The binder covered a patch of a bacterial pyridoxamine 5'-phosphate oxidase-related FMN-binding protein where a proline-containing loop lies near aromatic side chains from other loops and helices, with charged residues alongside. The 72-residue minibinder met this surface mainly through helix 3, supported by helix 1. All structures and outcomes here were computed rather than measured, so every statement about binding is a prediction from a modeled interface.

Target sequence: MGRDFDPQIVLDQPLMIHLASFSNEGPRSSPLWFLYEEERVWLFGLTGDSFVQRLKKEPRCALSVVDFGLDMGKLLHVGVRGKAILYQVCPKRLERFVGKYLGKDKAMWNEWFVKQVVRPLDVMIEVQIDSIVAKNVSFFKTGPNLSDG

Starting binder sequence: GYEDLTALELLKVILSFMMKKYAAGEFNEDSKEEVQRMFKINLKIMKREGGGNTIEIKRYRAMIQTAMLYIN

Predicted starting complex, target first:
Amino acid sequence: MGRDFDPQIVLDQPLMIHLASFSNEGPRSSPLWFLYEEERVWLFGLTGDSFVQRLKKEPRCALSVVDFGLDMGKLLHVGVRGKAILYQVCPKRLERFVGKYLGKDKAMWNEWFVKQVVRPLDVMIEVQIDSIVAKNVSFFKTGPNLSDG
Amino acid sequence: GYEDLTALELLKVILSFMMKKYAAGEFNEDSKEEVQRMFKINLKIMKREGGGNTIEIKRYRAMIQTAMLYIN
Repeated sequence: MGRDFDPQIVLDQPLMIHLASFSNEGPRSSPLWFLYEEERVWLFGLTGDSFVQRLKKEPRCALSVVDFGLDMGKLLHVGVRGKAILYQVCPKRLERFVGKYLGKDKAMWNEWFVKQVVRPLDVMIEVQIDSIVAKNVSFFKTGPNLSDG
Repeated sequence: GYEDLTALELLKVILSFMMKKYAAGEFNEDSKEEVQRMFKINLKIMKREGGGNTIEIKRYRAMIQTAMLYIN
């Protein structure tokens, strides 16, 4: 019930998501790319990545996305609590994930990102959502409307 | 000058500059200072354009953030 907006408005944006995960030394936070589809948050990584190993050991996690703009006073927050399940990469989902951040035209994808960031990805993570909140804490709700300027 | 570019065009220049300097082994303090200068100019351009939160701007911000994490 505590939704100020449809979370998809923020979750469809190519923003950084911040993953909170458990470790033996307490919580860890990781900035990642993500894809929101099928009412799931999808993450990608390498099998040897620390956050992947942490989620394999303890699947409970939280995610935070902020859509922030100083020039409009915009501040939208989506928070997710859920559980991670690891899969081998689905190539079509990986392509949509990459397209979200590199653009719709695959032919125009930045070669450095393709070679260095995308090609090594070998694990796909489904975050099943247990709870989701969407808070609009914008100073001007719809942006500034101060006409004297 | 950079100030003649749109916000999106300058973000593309920033990313290209970072990748080229890193690939050449030349991403030193001078390169970092130039990137900082380009970011300051980009902020001015975004204010001039009255927005700067289009989906393409967000894409390039995410790419630049990831490149910065990867390079460092």

Each variant was built on and compared with the baseline, meaning the best design up to that point. Swaps always refer to binder positions.

## Variant 1: A62T

A62T replaced a helix 3 alanine that rested against target Tyr101. Predicted affinity was much higher, and the variant became the baseline. Thr62 kept that contact, reached target Met16 and hydrogen-bonded to the backbone of target Pro14, although binder Met63 lost touch with target Trp33. The branched side chain probably filled space that alanine had left open.

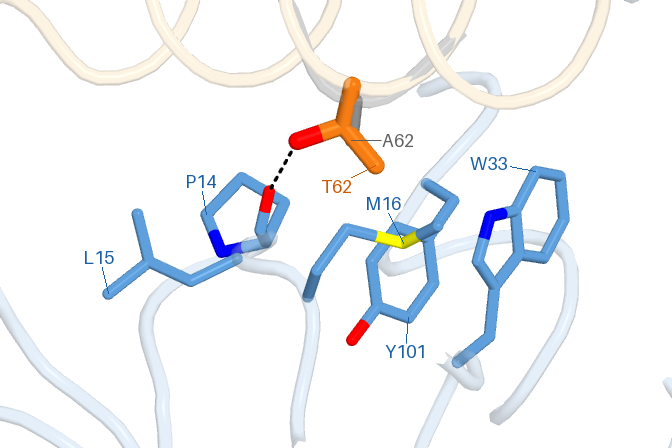
A62T beside target Pro14, Met16 and Tyr101, with the old side chain in gray, the new one in orange and target residues in blue. The close-ups each come from a single predicted structure, whose polar contacts are dashed; some don't hold up in repeat predictions, and the text doesn't count them.

## Variant 2: I55K/T62A

I55K changed a helix 3 residue lying on target Pro14, while T62A removed the threonine contacting target Pro14, Met16 and Tyr101. The pair was expected to reduce affinity and was dropped. Lys55 still met Pro14 and binder Met63 regained target Trp33, but Ala62 reached only Tyr101. Given the previous variant, losing the threonine was the likely cost.

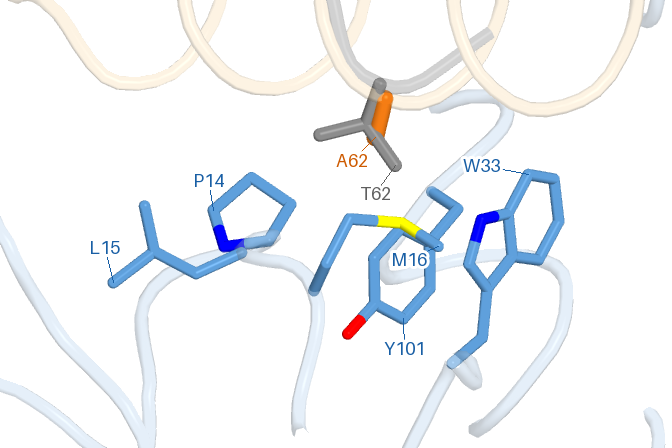
T62A with target Pro14, Met16, Trp33 and Tyr101.

## Variant 3: G52K/Q65E

G52K altered a loop glycine with no lasting target contact, and Q65E a helix 3 glutamine beside target Met16. Predicted affinity was higher, so both swaps were carried forward. Lys52 only grazed target Asp71, and Glu65 stayed against Met16. Attraction between lysine and aspartate may have helped, but the contacts did not clearly explain the gain.

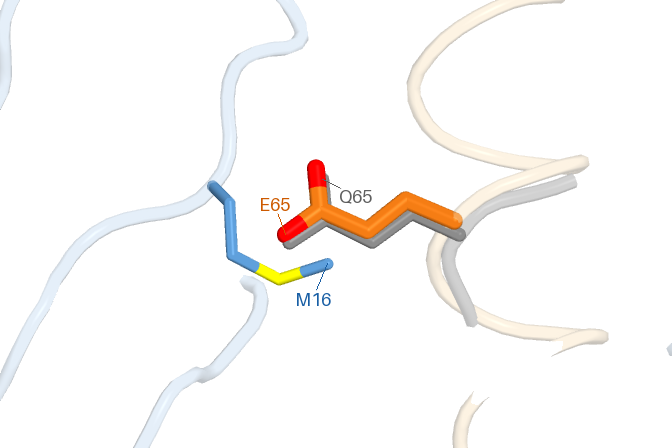
Q65E next to target Met16.

## Variant 4: I55P/K58R

I55P replaced the isoleucine on target Pro14. K58R replaced a helix 3 lysine that hydrogen-bonded to target Gln13, lay against target Gln13, Pro14 and Leu15, and formed a salt bridge with target Asp67 near the like-charged target Lys74. With predicted affinity lower, the baseline stood. Arg58 kept the salt bridge but lost the hydrogen bond and the Leu15 contact, and Pro55 scarcely reached Pro14, though binder Thr62 picked up target Met16. Either loss could have mattered, as could proline's tendency to disturb helices.

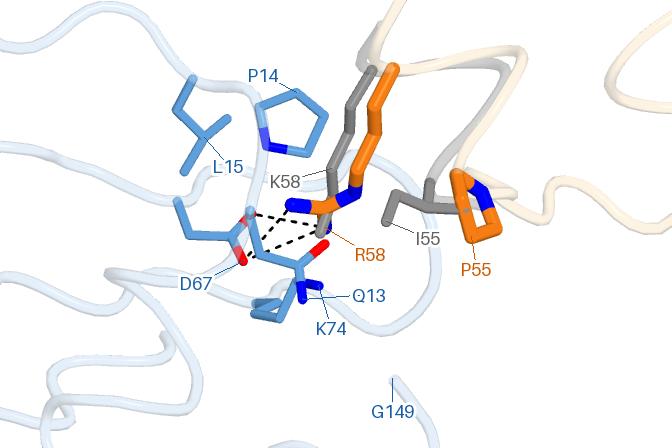
K58R and I55P with target Gln13, Pro14, Leu15, Asp67 and Lys74.

## Variant 5: M19I/A23E

In helix 1, M19I changed a methionine touching target Trp112, and A23E an alanine with no consistent partner. Together they were expected to enhance affinity, and both joined the baseline. Ile19 stayed on Trp112, Glu23 leaned on and hydrogen-bonded to it, and binder Tyr22 now met it too. Binder Lys58 lost its packing against target Gln13. Fuller enclosure of the tryptophan, whose ring NH can donate to a carboxylate, plausibly explained the gain.

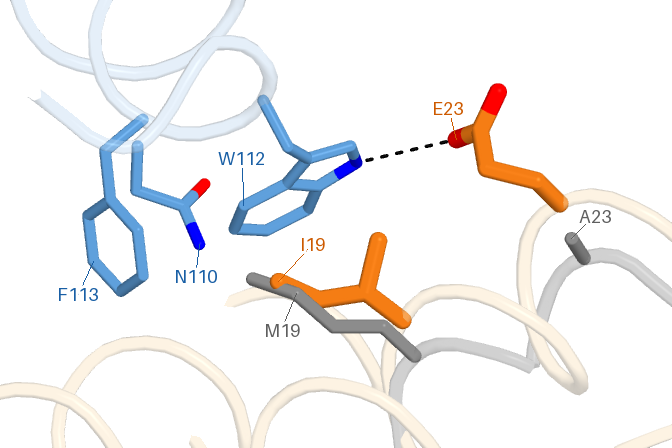
M19I and A23E with target Asn110, Trp112 and Phe113.

## Variant 6: I55Q

I55Q put a polar side chain in place of the isoleucine on target Pro14. Predicted affinity was essentially unchanged, and Ile55 was retained. Gln55 touched the same proline, and binder Lys58 settled against target Gln13 again. This contact apparently did not require a strictly hydrophobic residue.

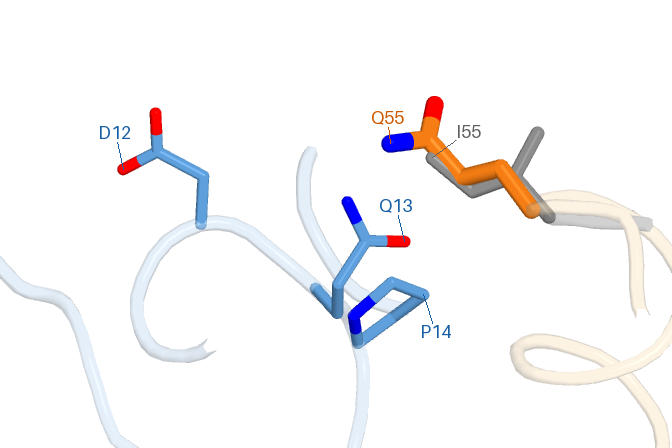
I55Q near target Asp12, Gln13 and Pro14.

## Variant 7: R59Y

R59Y replaced a helix 3 arginine that ran along target Pro14, Tyr101, Leu102 and Gly103 and hydrogen-bonded to the backbone of target Lys100. The swap was expected to reduce affinity greatly and was rejected. Tyr59 kept only Pro14 and Tyr101. A rigid ring probably could not reproduce arginine's flexible reach or its bond to the backbone.

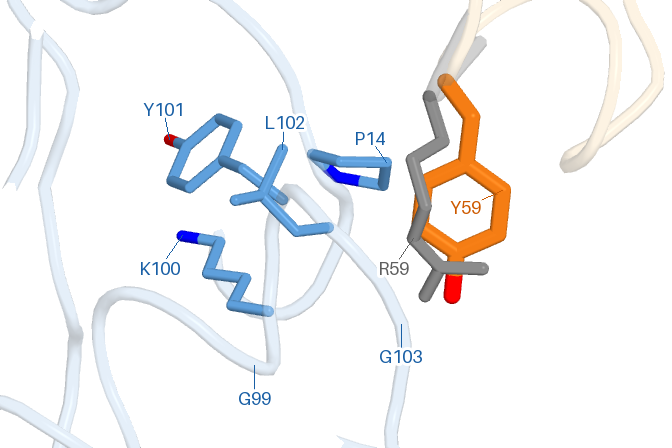
R59Y with target Pro14 and the stretch from Gly99 to Gly103.

## Variant 8: I19V/R59L

I19V shortened the isoleucine on target Trp112, and R59L removed the arginine spanning target Pro14 and Lys100 through Gly103. Predicted affinity was far lower, and neither swap was kept. Val19 still touched Trp112 and binder Ile55 gained target Gln13, but Leu59 met only Pro14 and Tyr101. The losses matched those with tyrosine, pointing to position 59 as the likelier cause.

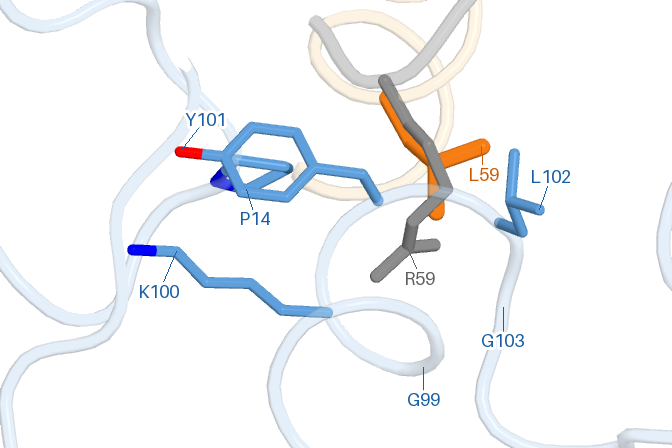
R59L beside target Pro14, Lys100, Tyr101, Leu102 and Gly103.

## Variant 9: N53A/Y70I

N53A removed a loop asparagine hydrogen-bonded to the backbone of target Phe68, and Y70I replaced a helix 3 tyrosine lying against target Trp112 and Gln116. This variant had higher predicted affinity and became the baseline. Ala53 only brushed target Asp71, Ile70 kept Trp112 alone, and binder Arg59 lost target Leu102. These reduced contacts did not account for the improvement.

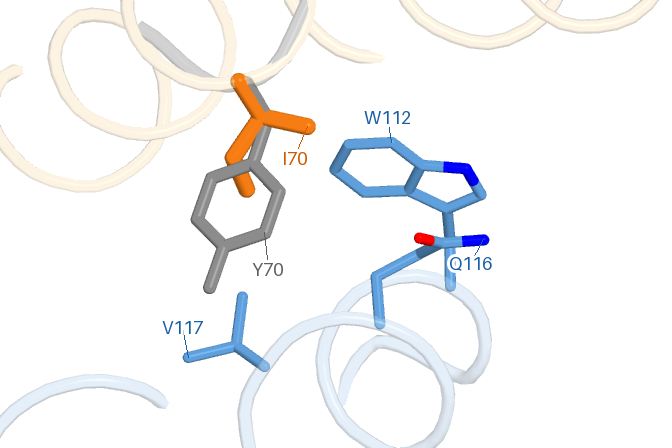
Y70I with target Trp112, Gln116 and Val117.

## Variant 10: M63Q/A67W

In helix 3, M63Q changed a methionine contacting target Leu102 and Phe113, while A67W enlarged an alanine facing target Trp112. Predicted affinity was lower, and the baseline held. Gln63 hydrogen-bonded to the backbone of target Tyr101 but left Phe113, and Trp67 met both Trp112 and Phe113. Despite some gains elsewhere, binder Leu15 lost Phe113, binder Ile19 lost Trp112, and binder Glu23 lost its hydrogen bond. The bulky new ring may have displaced helix 1 from these aromatics.

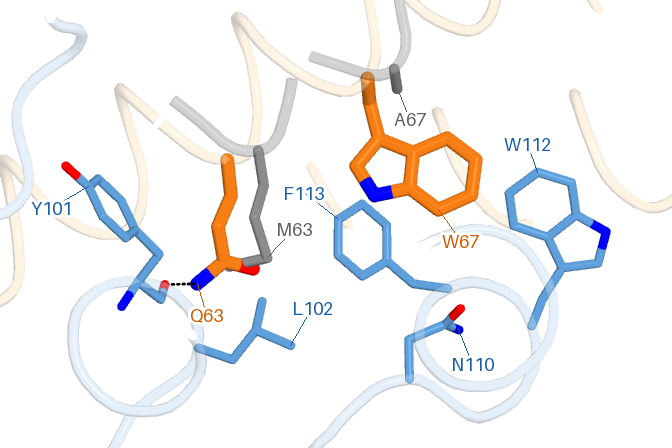
M63Q and A67W with target Tyr101, Leu102, Trp112 and Phe113.

## Variant 11: T62V

T62V exchanged hydroxyl for methyl on the threonine that touched target Tyr101 and bonded to the backbone of target Pro14. No appreciable change in affinity was predicted, so Thr62 stayed. Val62 lacked the hydrogen bond but nestled against target Leu15, Trp33 and Tyr101. A small branched shape thus seemed sufficient, with nonpolar contact perhaps compensating for the bond.

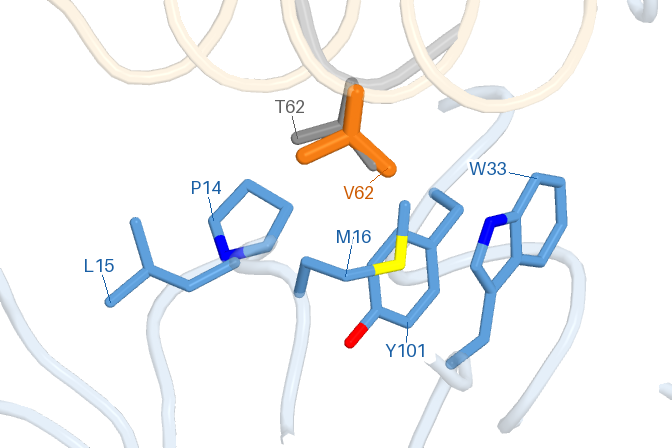
T62V among target Pro14, Leu15, Trp33 and Tyr101.

## Variant 12: I19Y/I55L

I19Y and I55L replaced the isoleucines on target Trp112 and Pro14, respectively. The combination was expected to reduce affinity and was set aside. Tyr19 and Leu55 kept the same partners, so the contacts left the decline unexplained.

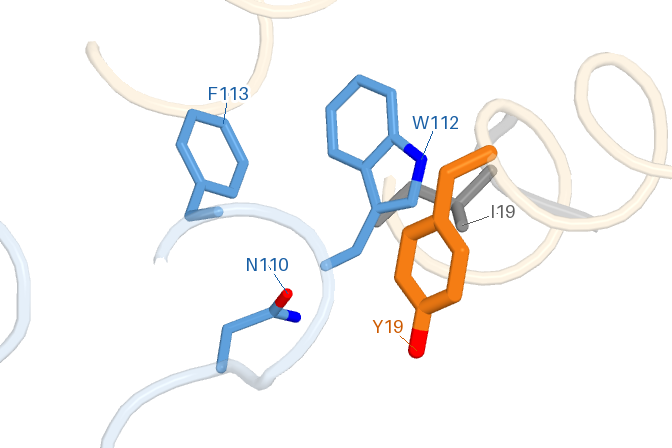
I19Y near target Asn110, Trp112 and Phe113.

## Variant 13: L15K/K58R

L15K changed the helix 1 leucine resting on target Phe113, and K58R changed the lysine engaging target Gln13, Pro14, Leu15 and Asp67. Much lower predicted affinity left the baseline in place. Lys15 remained against Phe113, while Arg58 kept the hydrogen bond and salt bridge but lost target Leu15. Placing a charge in a hydrophobic contact was probably costly, though the arginine may have contributed.

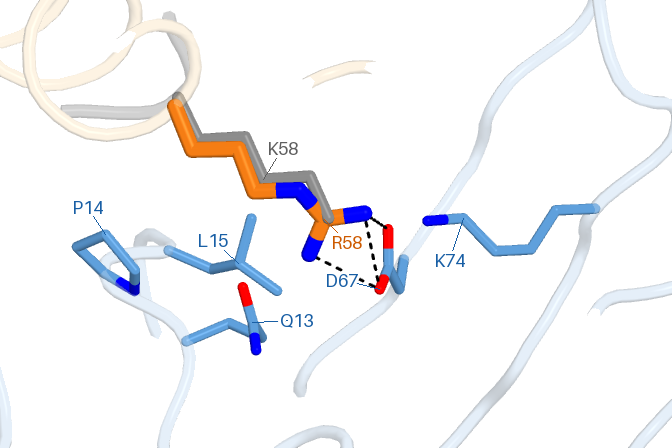
K58R beside target Gln13, Pro14, Leu15, Asp67 and Lys74.

## Variant 14: L15H/L69T

L15H replaced the leucine on target Phe113, and L69T a helix 3 leucine on target Pro31. Predicted affinity fell sharply, and both leucines were retained. His15 touched target Asn110 and Phe113, whereas Thr69 had no stable partner. Greater polarity at either hydrophobic contact could have been responsible.

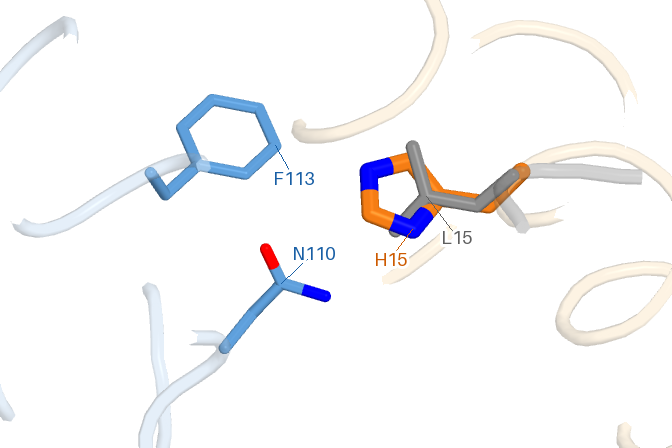
L15H with target Asn110 and Phe113.

## Variant 15: G51Y/T66V

G51Y enlarged a loop glycine that skimmed target Asp71. T66V changed a helix 3 threonine that sat against target Trp33 and Phe113 and hydrogen-bonded to Trp33. The pair gave lower predicted affinity and was not adopted. Tyr51 contacted target Leu70 and Asp71, and Val66 kept both aromatics and added target Met16. Binder Thr62 and Met63 also gained packing, but the Trp33 hydrogen bond disappeared, as did the bond from Thr62 to target Pro14. The extra packing apparently did not repay those losses.

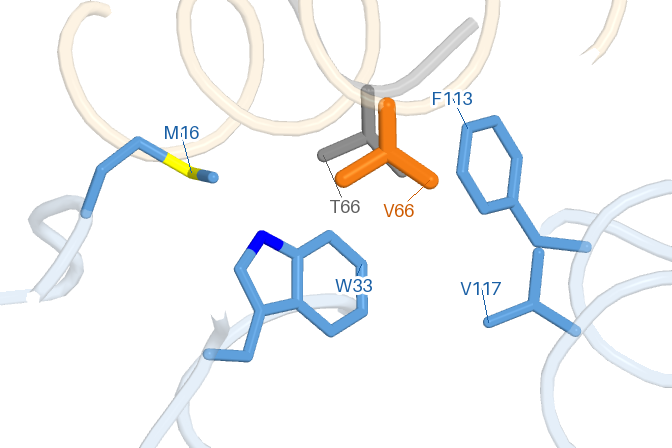
T66V among target Met16, Trp33, Phe113 and Val117.

## Variant 16: E23R/M63Y

E23R reversed the charge of the glutamate bonded to target Trp112, and M63Y replaced the methionine against target Leu102 and Phe113. These swaps were expected to reduce affinity substantially and were discarded. Arg23 made no persistent contact. Tyr63 kept the methionine's partners and added target Tyr101, including a backbone hydrogen bond, while binder Arg59 also bonded to that backbone but left target Gly103. Losing the Trp112 bond, crowding by the tyrosine, or both may have outweighed the additions.

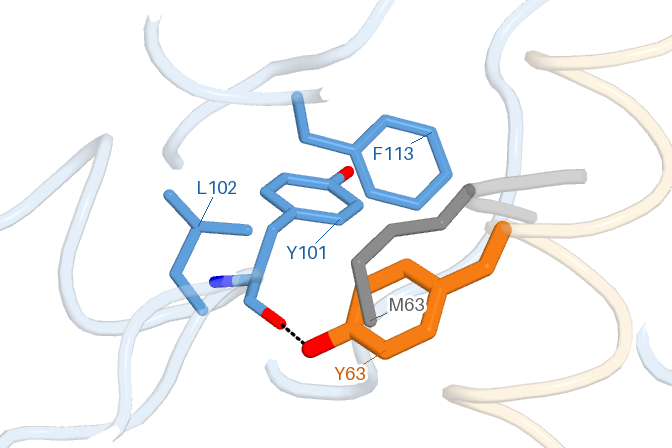
M63Y with target Tyr101, Leu102 and Phe113.

## Variant 17: Y22E/R59V

Y22E replaced the helix 1 tyrosine on target Trp112, and R59V the arginine contacting target Pro14, Lys100, Tyr101 and Gly103. Predicted affinity was far lower, so the baseline remained. Glu22 hardly reached Trp112, binder Glu23 lost its hydrogen bond there, and Val59 kept only Pro14. Thinner contact in both regions probably contributed.

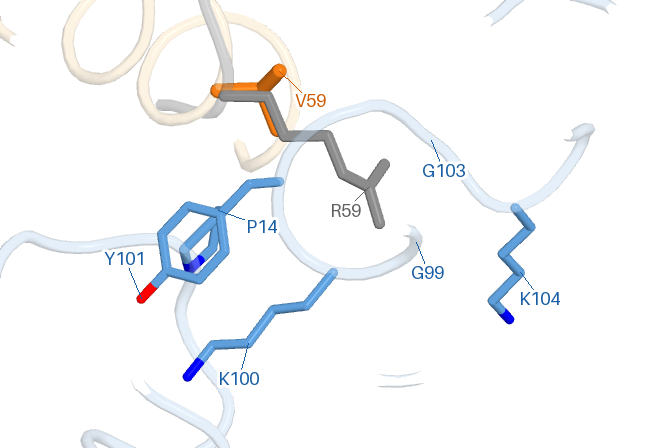
R59V near target Pro14, Lys100, Tyr101 and Gly103.

## Variant 18: T66D

T66D introduced a carboxylate where threonine had touched target Phe113 and hydrogen-bonded to target Trp33. A large reduction in affinity was predicted, and Thr66 stayed. The complex could not be modeled reliably, leaving the new contacts unknown. Burying a negative charge between aromatic rings was a plausible penalty.

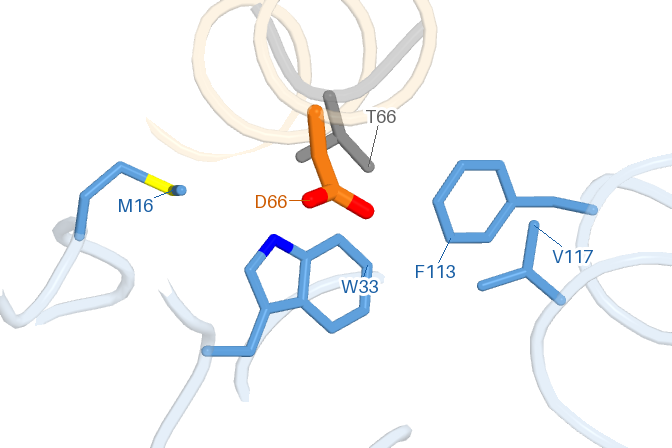
T66D with target Met16, Trp33, Phe113 and Val117.

## Variant 19: Y22L/R59Y

Y22L changed the tyrosine against target Trp112, and R59Y the arginine that bonded to the target Lys100 backbone and lay along target Pro14, Tyr101 and Gly103. Predicted affinity was much lower, and neither swap was carried forward. The binder's placement was too uncertain to assign contacts. R59Y had been strongly unfavorable alone and could have explained the result, leaving the effect of Y22L unresolved.

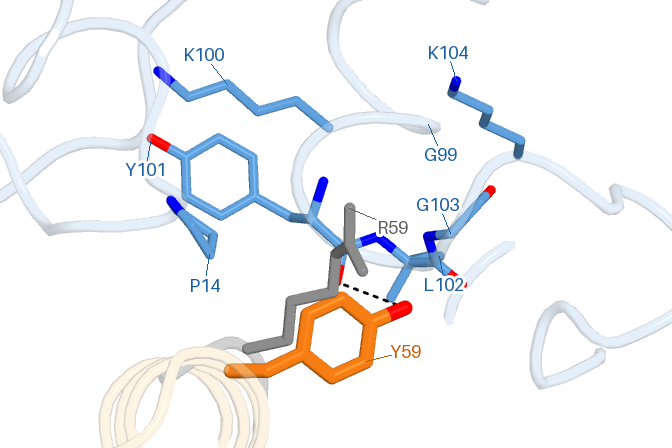
R59Y with target Pro14 and the stretch from Gly99 to Lys104.

## The resulting design

Variant 9 was the best overall, carrying M19I/A23E/G52K/N53A/A62T/Q65E/Y70I. Its predicted affinity was much higher than that of the starting binder, and its interface was modeled with confidence.

Final binder sequence: GYEDLTALELLKVILSFMIKKYEAGEFNEDSKEEVQRMFKINLKIMKREGGKATIEIKRYRTMIETAMLIIN

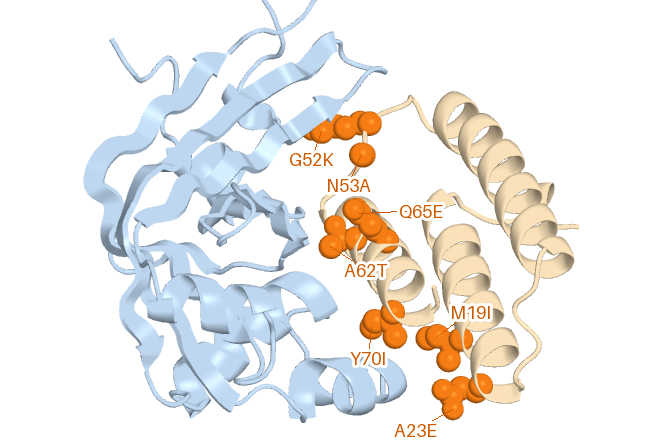
The whole final complex, with the target in pale blue, the binder in pale orange and side chains that differ from the start as orange spheres.

## What the target wants from a binder

Along helix 3, the predictions most clearly favored arginine at binder position 59, reaching the target Lys100 backbone, and a small branched residue, threonine or valine, at 62 against target Tyr101. At 66 they favored threonine, which hydrogen-bonded to target Trp33 without bringing a charge. Position 55 accepted isoleucine or glutamine over target Pro14.

Paired swaps gave less certain support for binder Lys58 beside target Gln13 and Asp67, for binder Leu15 and Met63 as nonpolar partners of target Phe113, and for binder Leu69 on target Pro31. Around target Trp112, the favored arrangement combined binder Ile19, Tyr22, Ile70 and a small Ala67 with a hydrogen-bond acceptor, Glu23.

The predictions argued most directly against replacing binder Arg59 with an aromatic or aliphatic residue and against aspartate at 66. Within pairs, they also disfavored polar residues at binder position 15, proline at 55, arginine at 23 or 58, and bulky rings at 19, 63 or 67.